# Designing a Binder for a Hyphomicrobiales Response Regulator Receiver

The target is a response regulator receiver protein from Hyphomicrobiales.

Target sequence: MRIGVDTSRTDNKRVFVVSGDEVTSAILTFMLTDGNETHELRDIEAAFEKGAEWKPDLLLVDAALVKAQGLSVLQDIAYRLPGAKVAIVVEEKDSGDAKTWVGAGAHAIIAHPLTIEAVRRQTDILLGRLSTKPKVQLFPRIPRTGSGV

Starting binder: MSSEFRRRLARERVREFRREFYRLRDEFRRAERSGSGSERAKEEIRRQQRRLIDELAEFLERYRRAQ

Here is the predicted structure of the unmutated complex.
Amino acid sequence: MRIGVDTSRTDNKRVFVVSGDEVTSAILTFMLTDGNETHELRDIEAAFEKGAEWKPDLLLVDAALVKAQGLSVLQDIAYRLPGAKVAIVVEEKDSGDAKTWVGAGAHAIIAHPLTIEAVRRQTDILLGRLSTKPKVQLFPRIPRTGSGV
Amino acid sequence: MSSEFRRRLARERVREFRREFYRLRDEFRRAERSGSGSERAKEEIRRQQRRLIDELAEFLERYRRAQ
């Protein structure tokens, strides 16, 4: 394992952030940096190339890329990156396509406006993580290890 | 104002956000490693990171609407 190996962590998952928009790519990466190994890719072909040598557990794919290539890209992802989960990041105005994309193979939809809670929750569900945190929180989802439990 | 100019400004802004965010992450890791900082200090760093994420999200909304 050449890159992304963290000897202090054994359960990091590999997440591809696939978007041609630098702002969207950055915010998703910031929201997911803790607890995951993220890799930003500008298009689907780059994701296939990277995934051939470094297999992802999850892809977050900007809806613009799915629209540009058509629904068959979801089948191509399933074939070329077997086992990877796929979430499509959509704008509110395009939420009407969500059922079509899920029917074609997407495992989840993440809608703008992007929030830390929504993005982390969907990612944790798709990666098979169970939240062990109590529902009672006074502040954001950062672990409460400093206040005891 | 041209769309190319807006994209350049957005890239510059994103680079600034990346610098600030990763500086705070490094500061948090240093505090965690040393064990001498209070849990309150670590919480404050995380709060600042969340504020940066919120600011970037607000910037993203304005940028998307201008296109």
């Amino acid at each position: 394992m050449r890159i992304g190996v963290d000897t202090s962590r054994t359960d990091n998952k590999r997440v591809f952030v696939v978007s041609g928009d630098e702002v969207t790519s950055a915010i998703l990466t910031f929201m997911l940096t803790d607890g995951n190994e993220t890799h930003e890719l500008r298009d689907i072909e780059a994701a296939f190339e990277k995934g051939a040598e470094w297999k992802p557990d999850l892809l977050l794919v900007d809806a613009a890329l799915v629209k540009a290539q058509g629904l068959s890209v979801l089948q191509d992802i399933a074939y070329r990156l077997p086992g990877a989960k796929v979430a499509i990041v959509v704008e509110e105005k395009d939420s009407g396509d969500a059922k079509t994309w899920v029917g074609a193979g997407a495992h989840a939809i993440i809608a703008h406006p992007l929030t830390i809670e929504a993005v982390r929750r969907q990612t944790d569900i798709l990666l098979g993580r169970l939240s062990t945190k109590p529902k009672v929180q006074l502040f954001p989802r950062i672990p409460r290890t400093g206040s005891g439990v | 104002m041209s769309s190319e100019f807006r994209r350049r400004l957005a890239r510059e802004r994103v680079r600034e956000f990346r610098r600030e965010f990763y500086r705070l992450r490094d500061e948090f890791r240093r505090a965690e490693r040393s064990g001498s900082g209070s849990e309150r200090a670590k919480e404050e760093i995380r709060r600042q990171q969340r504020r940066l994420i919120d600011e970037l999200a607000e910037f993203l909304e304005r940028y998307r609407r201008a296109q």

Every structure and every effect on binding described here was computed, not measured, so read each one as a prediction.

## Round 1: R11->Y + R18->Y

The pair underperforms the baseline in silico, so the starting design stays. Both positions are on the binder's helix 1. R11 rests against the target's E22, while R18 touches A26 and F30 and forms a salt bridge with E40. Y11 keeps E22 and adds A26, but Y18 keeps only F30. Losing the positive charge that paired with acidic E40 may be part of the cost, though the whole pose also shifts.

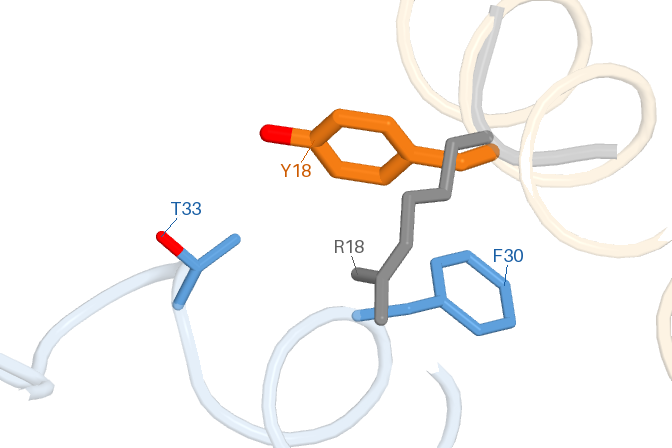
R18->Y beside the target's F30 and T33, with the old side chain gray, the new one orange, target residues blue, and the old binder laid onto the new pose. These views use one predicted model apiece and draw its polar contacts as dashes; the text follows the consensus of the predictions, so the two can differ.

## Round 2: R11->S + F21->S

Predicted affinity is much lower, and the baseline is unchanged. On helix 1, S11 makes a hydrogen bond to the target's E22, where R11 had rested against it. S21 still touches F30, as F21 did, but with a far smaller side chain. The likely weakness is that small, polar serine offers little to an aromatic neighbor, although the two edits are not separated here.

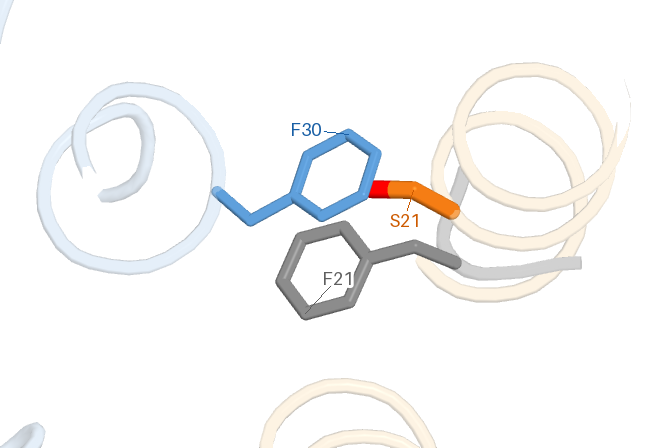
F21->S next to the target's F30.

## Round 3: F21->I

This single edit lowers predicted affinity, and the baseline holds. I21 remains against the target's F30, so the contact survives the swap. What goes is the aromatic ring, which probably suits F30 better than a branched aliphatic chain does. Elsewhere, the binder's R18 loses its contact with A26.

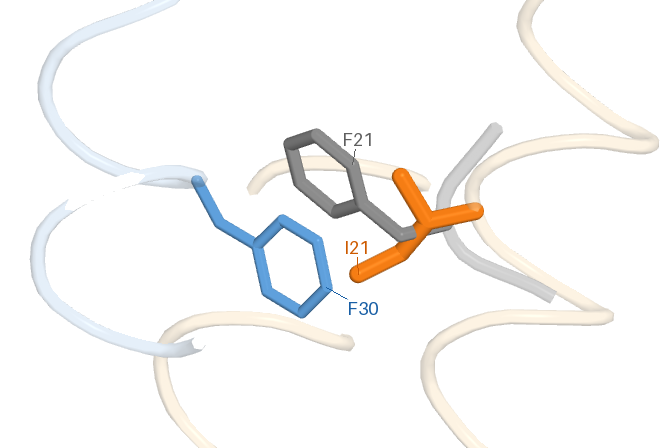
F21->I next to the target's F30.

## Round 4: R11->L + R15->E

In silico, this pair falls short of the baseline, which stays in place. L11 still sits against the target's E22, but without a charge to offer that acid. Position 15, also on helix 1, has no lasting contact with the target before or after. The pose shifts, and the binder's R18 and R64 lose their contacts with A26 and E91. One possible cost is the positive charge removed at both positions, since this face of the target carries several acids.

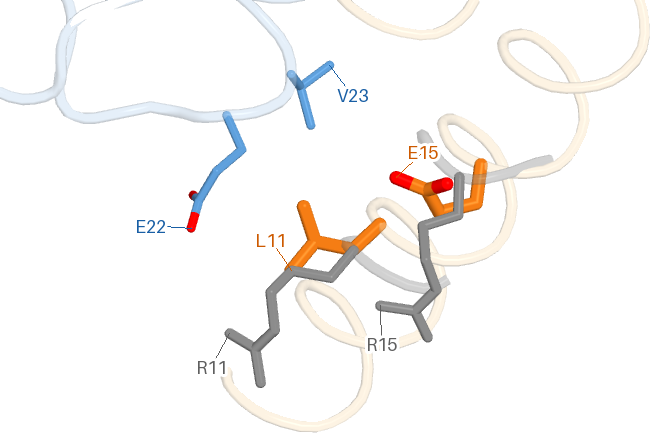
R11->L, from the round that also carries R15->E, near the target's E22 and V23.

## Round 5: R50->Y + I53->L

The prediction is again lower affinity, and the baseline does not move. These are helix 2 positions. R50 leans on the target's I116, whereas Y50 turns to I3. L53 keeps F30 and I116 but gives up M31. The pose shifts too, and the binder's R18 loses both A26 and its salt bridge with E40. The contacts do not show which edit matters more.

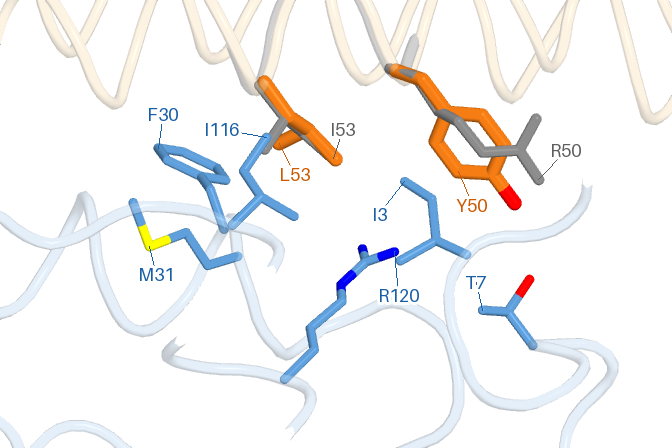
R50->Y and I53->L among the target's I3, T7, F30, M31, I116 and R120, with the old binder laid onto the new pose.

## Round 6: A10->P + A57->L

Predicted affinity drops, so the baseline is kept. On helix 1, P10 only grazes the target's V23, just as A10 did. On helix 2, A57 had brushed I27 and L114, and L57 now sits firmly against I27 and M31. The extra contact does not translate into a better prediction. Proline fits poorly within a helix, which may contribute, but the edits were made together.

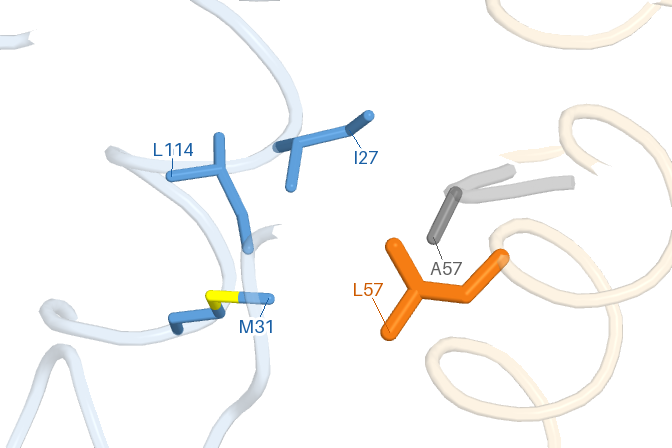
A57->L near the target's I27, M31 and L114.

## Round 7: R18->W + R47->K

Predicted affinity is far lower, and the baseline remains. The model does not settle on a trustworthy placement for this variant, so there are no new contacts to interpret. In the baseline, R18 touches the target's A26 and F30 and pairs with E40, while R47 has no lasting contact. Tryptophan's bulk and lack of charge may suit position 18 badly, but that is a guess.

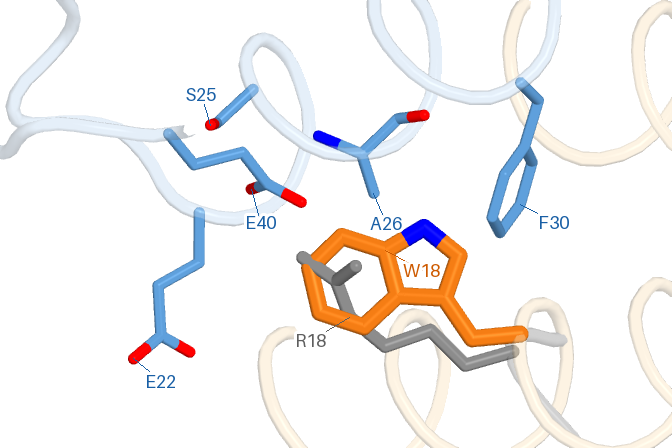
R18->W near the target's E22, S25, A26, F30 and E40, with the variant laid onto the earlier design's pose.

## Round 8: L56->A

This edit outperforms the baseline in silico, and A56 is carried forward. L56, on helix 2, touches the target's V23, A26, I27 and F30; A56 keeps only I27. The binder's L60 gains T24, while Y22 loses F30 and R64 loses E91. A count of contacts would not predict this gain. Perhaps leucine was simply bulkier than the spot wants.

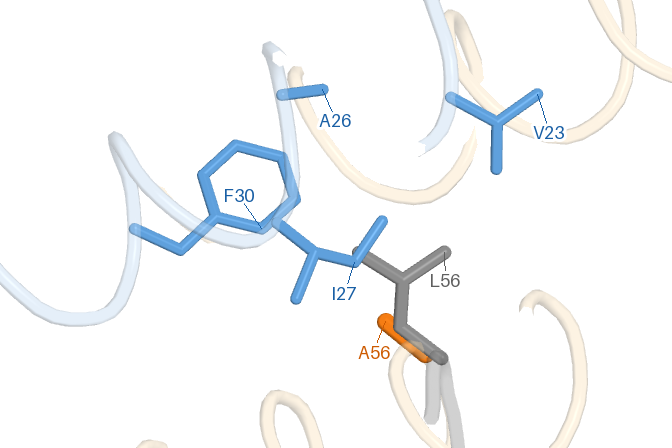
L56->A near the target's V23, A26, I27 and F30.

## Round 9: R18->Q + F21->Q

The double glutamine has lower predicted affinity than the new baseline, which stands. Q18 holds on to the target's F30 but loses A26 and the salt bridge with E40. Q21 touches F30 and hydrogen-bonds to its backbone, yet gives up T33. Glutamine supplies neither the charge of R18 nor the aromatic ring of F21, and either loss could count.

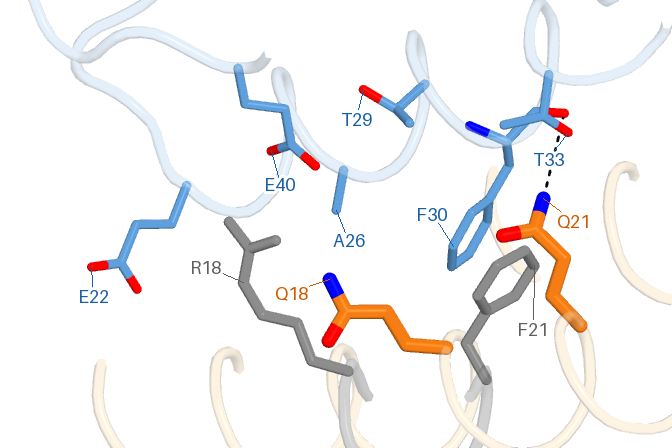
R18->Q and F21->Q among the target's E22, A26, T29, F30, T33 and E40.

## Round 10: A56->Q + E61->D

This combination is predicted to bind much more weakly, and the baseline is unchanged. Q56 touches both I27 and F30 of the target, one more than A56. D61 no longer crowds the like-charged E92, but only skims P113. The pose shifts, R64 gains a hydrogen bond to H112, and R50 loses I116. A longer, polar side chain may be a poor match for the nonpolar surroundings of position 56.

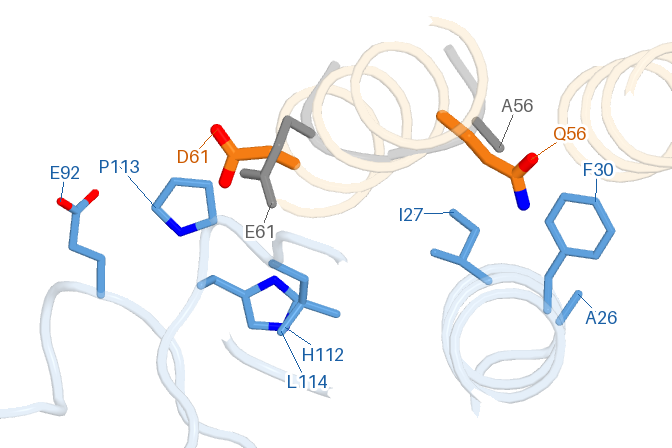
A56->Q and E61->D among the target's A26, I27, F30, E92, H112, P113 and L114.

## Round 11: R7->E + K42->E

Predicted affinity is about the same, so neither edit is adopted. Position 7 is on helix 1 and position 42 on helix 2, and neither has a lasting contact with the target before or after. The binder's L60 picks up L114. Reversing two charges appears to matter little where they do not touch the target.

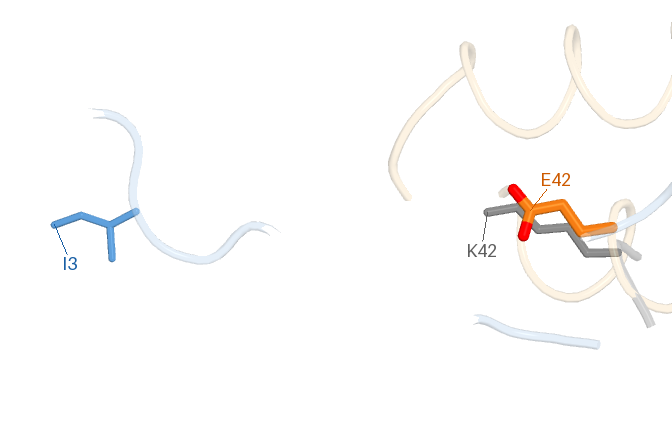
K42->E, with the target's I3 nearby.

## Round 12: V14->W + R64->T

The pair scores far below the baseline in predicted affinity, and the baseline is kept. Again, the variant has no reliable modelled placement. In the baseline, V14 on helix 1 sits against the target's V23, while R64 on helix 2 touches H112 and forms a salt bridge with E92. Tryptophan is much larger than valine, and threonine cannot replace arginine's charge; either could be responsible.

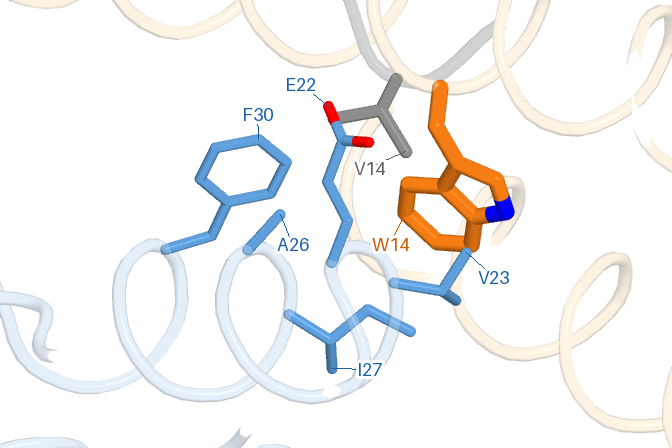
V14->W near the target's E22, V23, A26, I27 and F30.

## Round 13: R25->D + R50->H

These edits underperform in silico, leaving the baseline as it was. On helix 1, R25 forms a salt bridge with the target's D34, and D25 has no lasting contact. On helix 2, H50 keeps I116 but exchanges the salt bridge with E117 for a hydrogen bond. Placing an acid where a base had paired with D34 is a plausible cost, though R50->H may contribute.

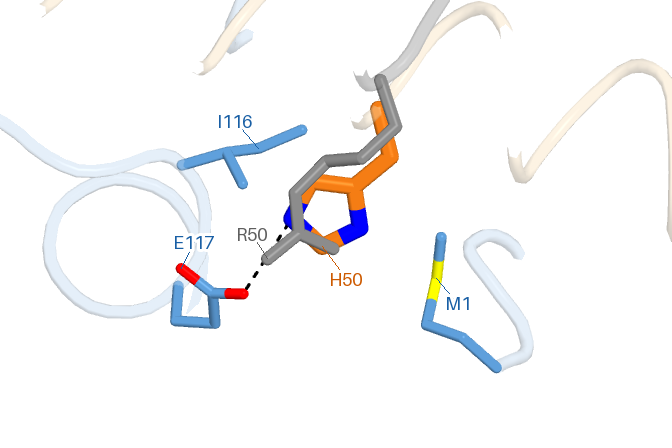
R50->H near the target's M1, I116 and E117.

## Round 14: F28->Y + E39->P

There is essentially no change in predicted affinity, and the baseline stays. Neither F28, on helix 1, nor E39, near the start of helix 2, has a lasting contact with the target, and their replacements have none either. L60 of the binder gains L114, with no clear benefit. The flat result fits two positions that do little at the interface.

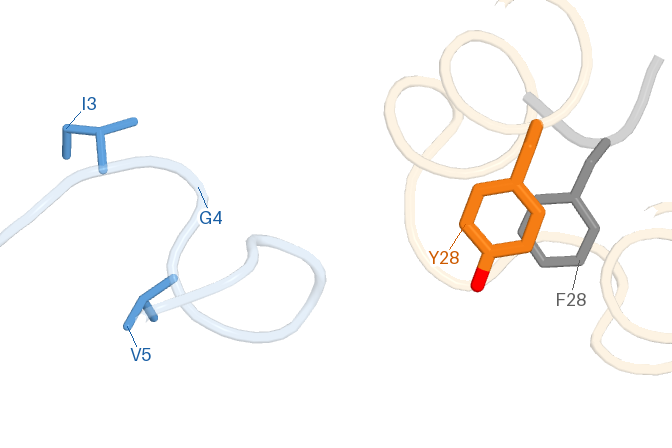
F28->Y, with the target's I3, G4 and V5 nearby.

## Round 15: E43->A + I53->L

Predicted affinity is higher, and both edits join the baseline. Position 43, on helix 2, touches nothing lasting on the target in either form. L53 keeps F30 and I116, trading M31 for I3. With a shift in pose, A10 gains V23, V14 moves from V23 to I27, and R50 gains I3, while R46 loses its salt bridge with D34 and F59 loses V23. These mixed changes do not explain the gain, nor do they assign it to one edit.

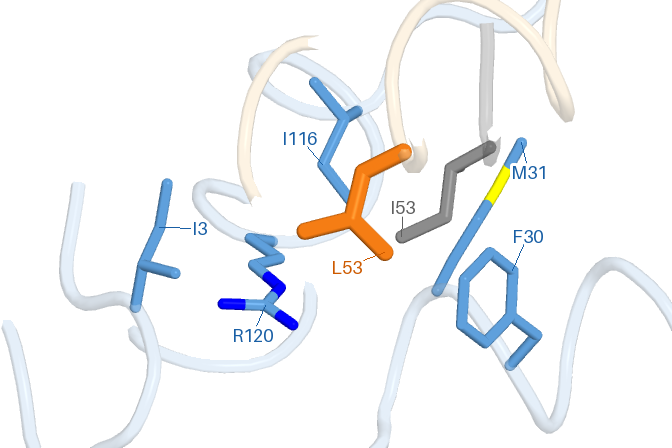
I53->L among the target's I3, F30, M31, I116 and R120.

## Round 16: R11->L + A57->G

The pair outperforms the baseline in silico, and both edits are carried forward. R11 had touched the target's E22 and formed a salt bridge with it. L11 gives up that pairing but rests on both E22 and V23. G57 only brushes M31 and L114, with less reach than A57. The binder's L60 gains L114, and E61 loses H112. The new nonpolar contact with V23, absent when R11->L appeared in Round 4, may help, but A57->G is not isolated.

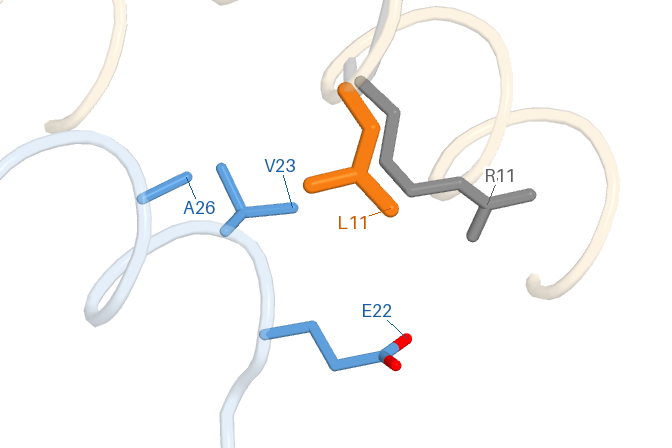
R11->L near the target's E22, V23 and A26.

## Round 17: R7->K + R50->Y

Predicted affinity barely differs, so the baseline stands. R7 had only grazed the target's E22 and V23; K7 sits against E22 and forms a salt bridge with it. Y50 keeps I116 but loses E117, along with the salt bridge there. One salt bridge gained and another lost may roughly cancel out, although the pose also shifts.

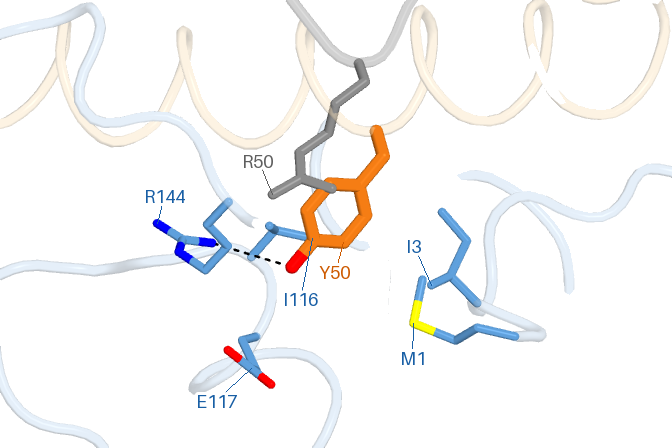
R50->Y near the target's M1, I3, I116, E117 and R144.

## Round 18: Q49->M + R50->K

This round is also a near tie in predicted affinity, and neither edit is adopted. On helix 2, Q49 skims the target's G4 and V5, while M49 rests properly against V5. K50 retains I116 and the salt bridge with E117, and adds I3. Lysine keeps arginine's positive charge, which may be why so little changes.

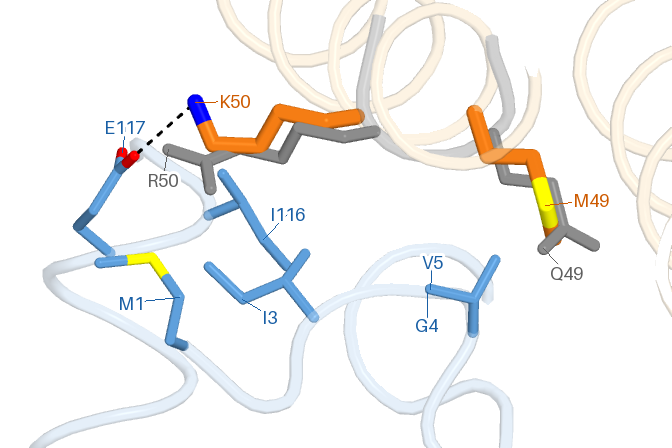
Q49->M and R50->K among the target's M1, I3, G4, V5, I116 and E117.

## Round 19: A56->T

Predicted affinity is lower, and the baseline is retained. T56 touches I27 as well as F30 of the target, whereas A56 touches F30 alone. Meanwhile, the binder's R50 loses I116. Threonine is both larger and more polar than alanine, and either property may be unwelcome here.

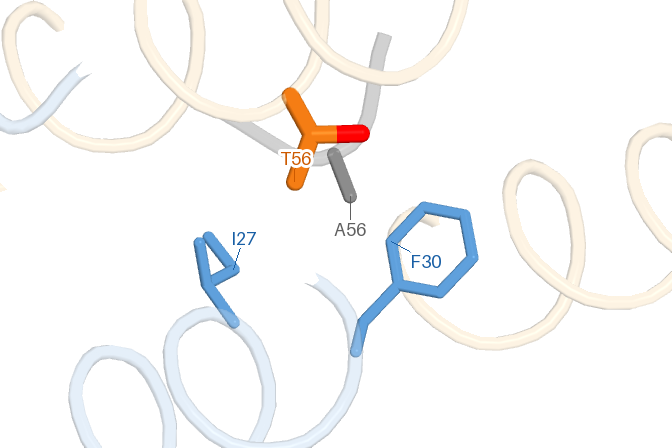
A56->T near the target's I27 and F30.

## The overall best

The best design is the one from Round 16. It carries R11->L, E43->A, I53->L, L56->A and A57->G, and its predicted affinity is far higher than that of the starting binder.

Final binder: MSSEFRRRLALERVREFRREFYRLRDEFRRAERSGSGSERAKAEIRRQQRRLLDEAGEFLERYRRAQ

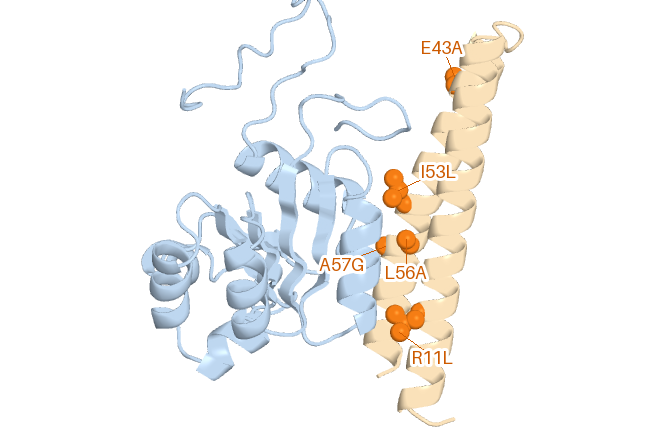
The whole final complex, with the target pale blue, the binder pale orange, and the side chains that differ from the start shown as orange spheres.

## What this target wants from a binder

The predictions favor a largely nonpolar interface centered on the target's V23, I27, F30 and I116, with charged contacts around it.

On helix 1, position 21 most clearly wants an aromatic side chain: phenylalanine sits against F30 and T33, and isoleucine alone lowers the prediction. Serine and glutamine also do worse, though with partner edits. Leucine at 11 can reach V23, but its record is mixed: worse in one pairing, better in another. V14 lies against A26 and I27, and its only replacement, tryptophan, fares badly alongside R64->T. Arginine is the safest choice at 18, where every substitute tried does worse, always with a second edit. Its charge may not be the whole reason, as the final model shows it touching F30 without the E40 salt bridge.

On helix 2, position 56 wants to stay small. Alanine improves on leucine and threonine falls below alanine, each as a single edit. Position 57 may also prefer little bulk, but its edits were never isolated. Leucine at 53 meets F30 and I116, with one losing and one winning combination behind it. Leucine at 60 spans V23, T24, I27 and L114 and was never varied.

For charge, arginine at 50 pairs with E117, but lysine and even tyrosine came out level in later pairings, so a positive charge looks useful rather than essential. Arginine at 64 meets E91 and H112 and is worth keeping, though its one replacement was not tested alone.

The predictions advise against bulk at 56, loss of the aromatic ring at 21, and acids facing the target's own acidic residues. They also warn against counting contacts: several edits that added them were predicted to bind no better, or worse.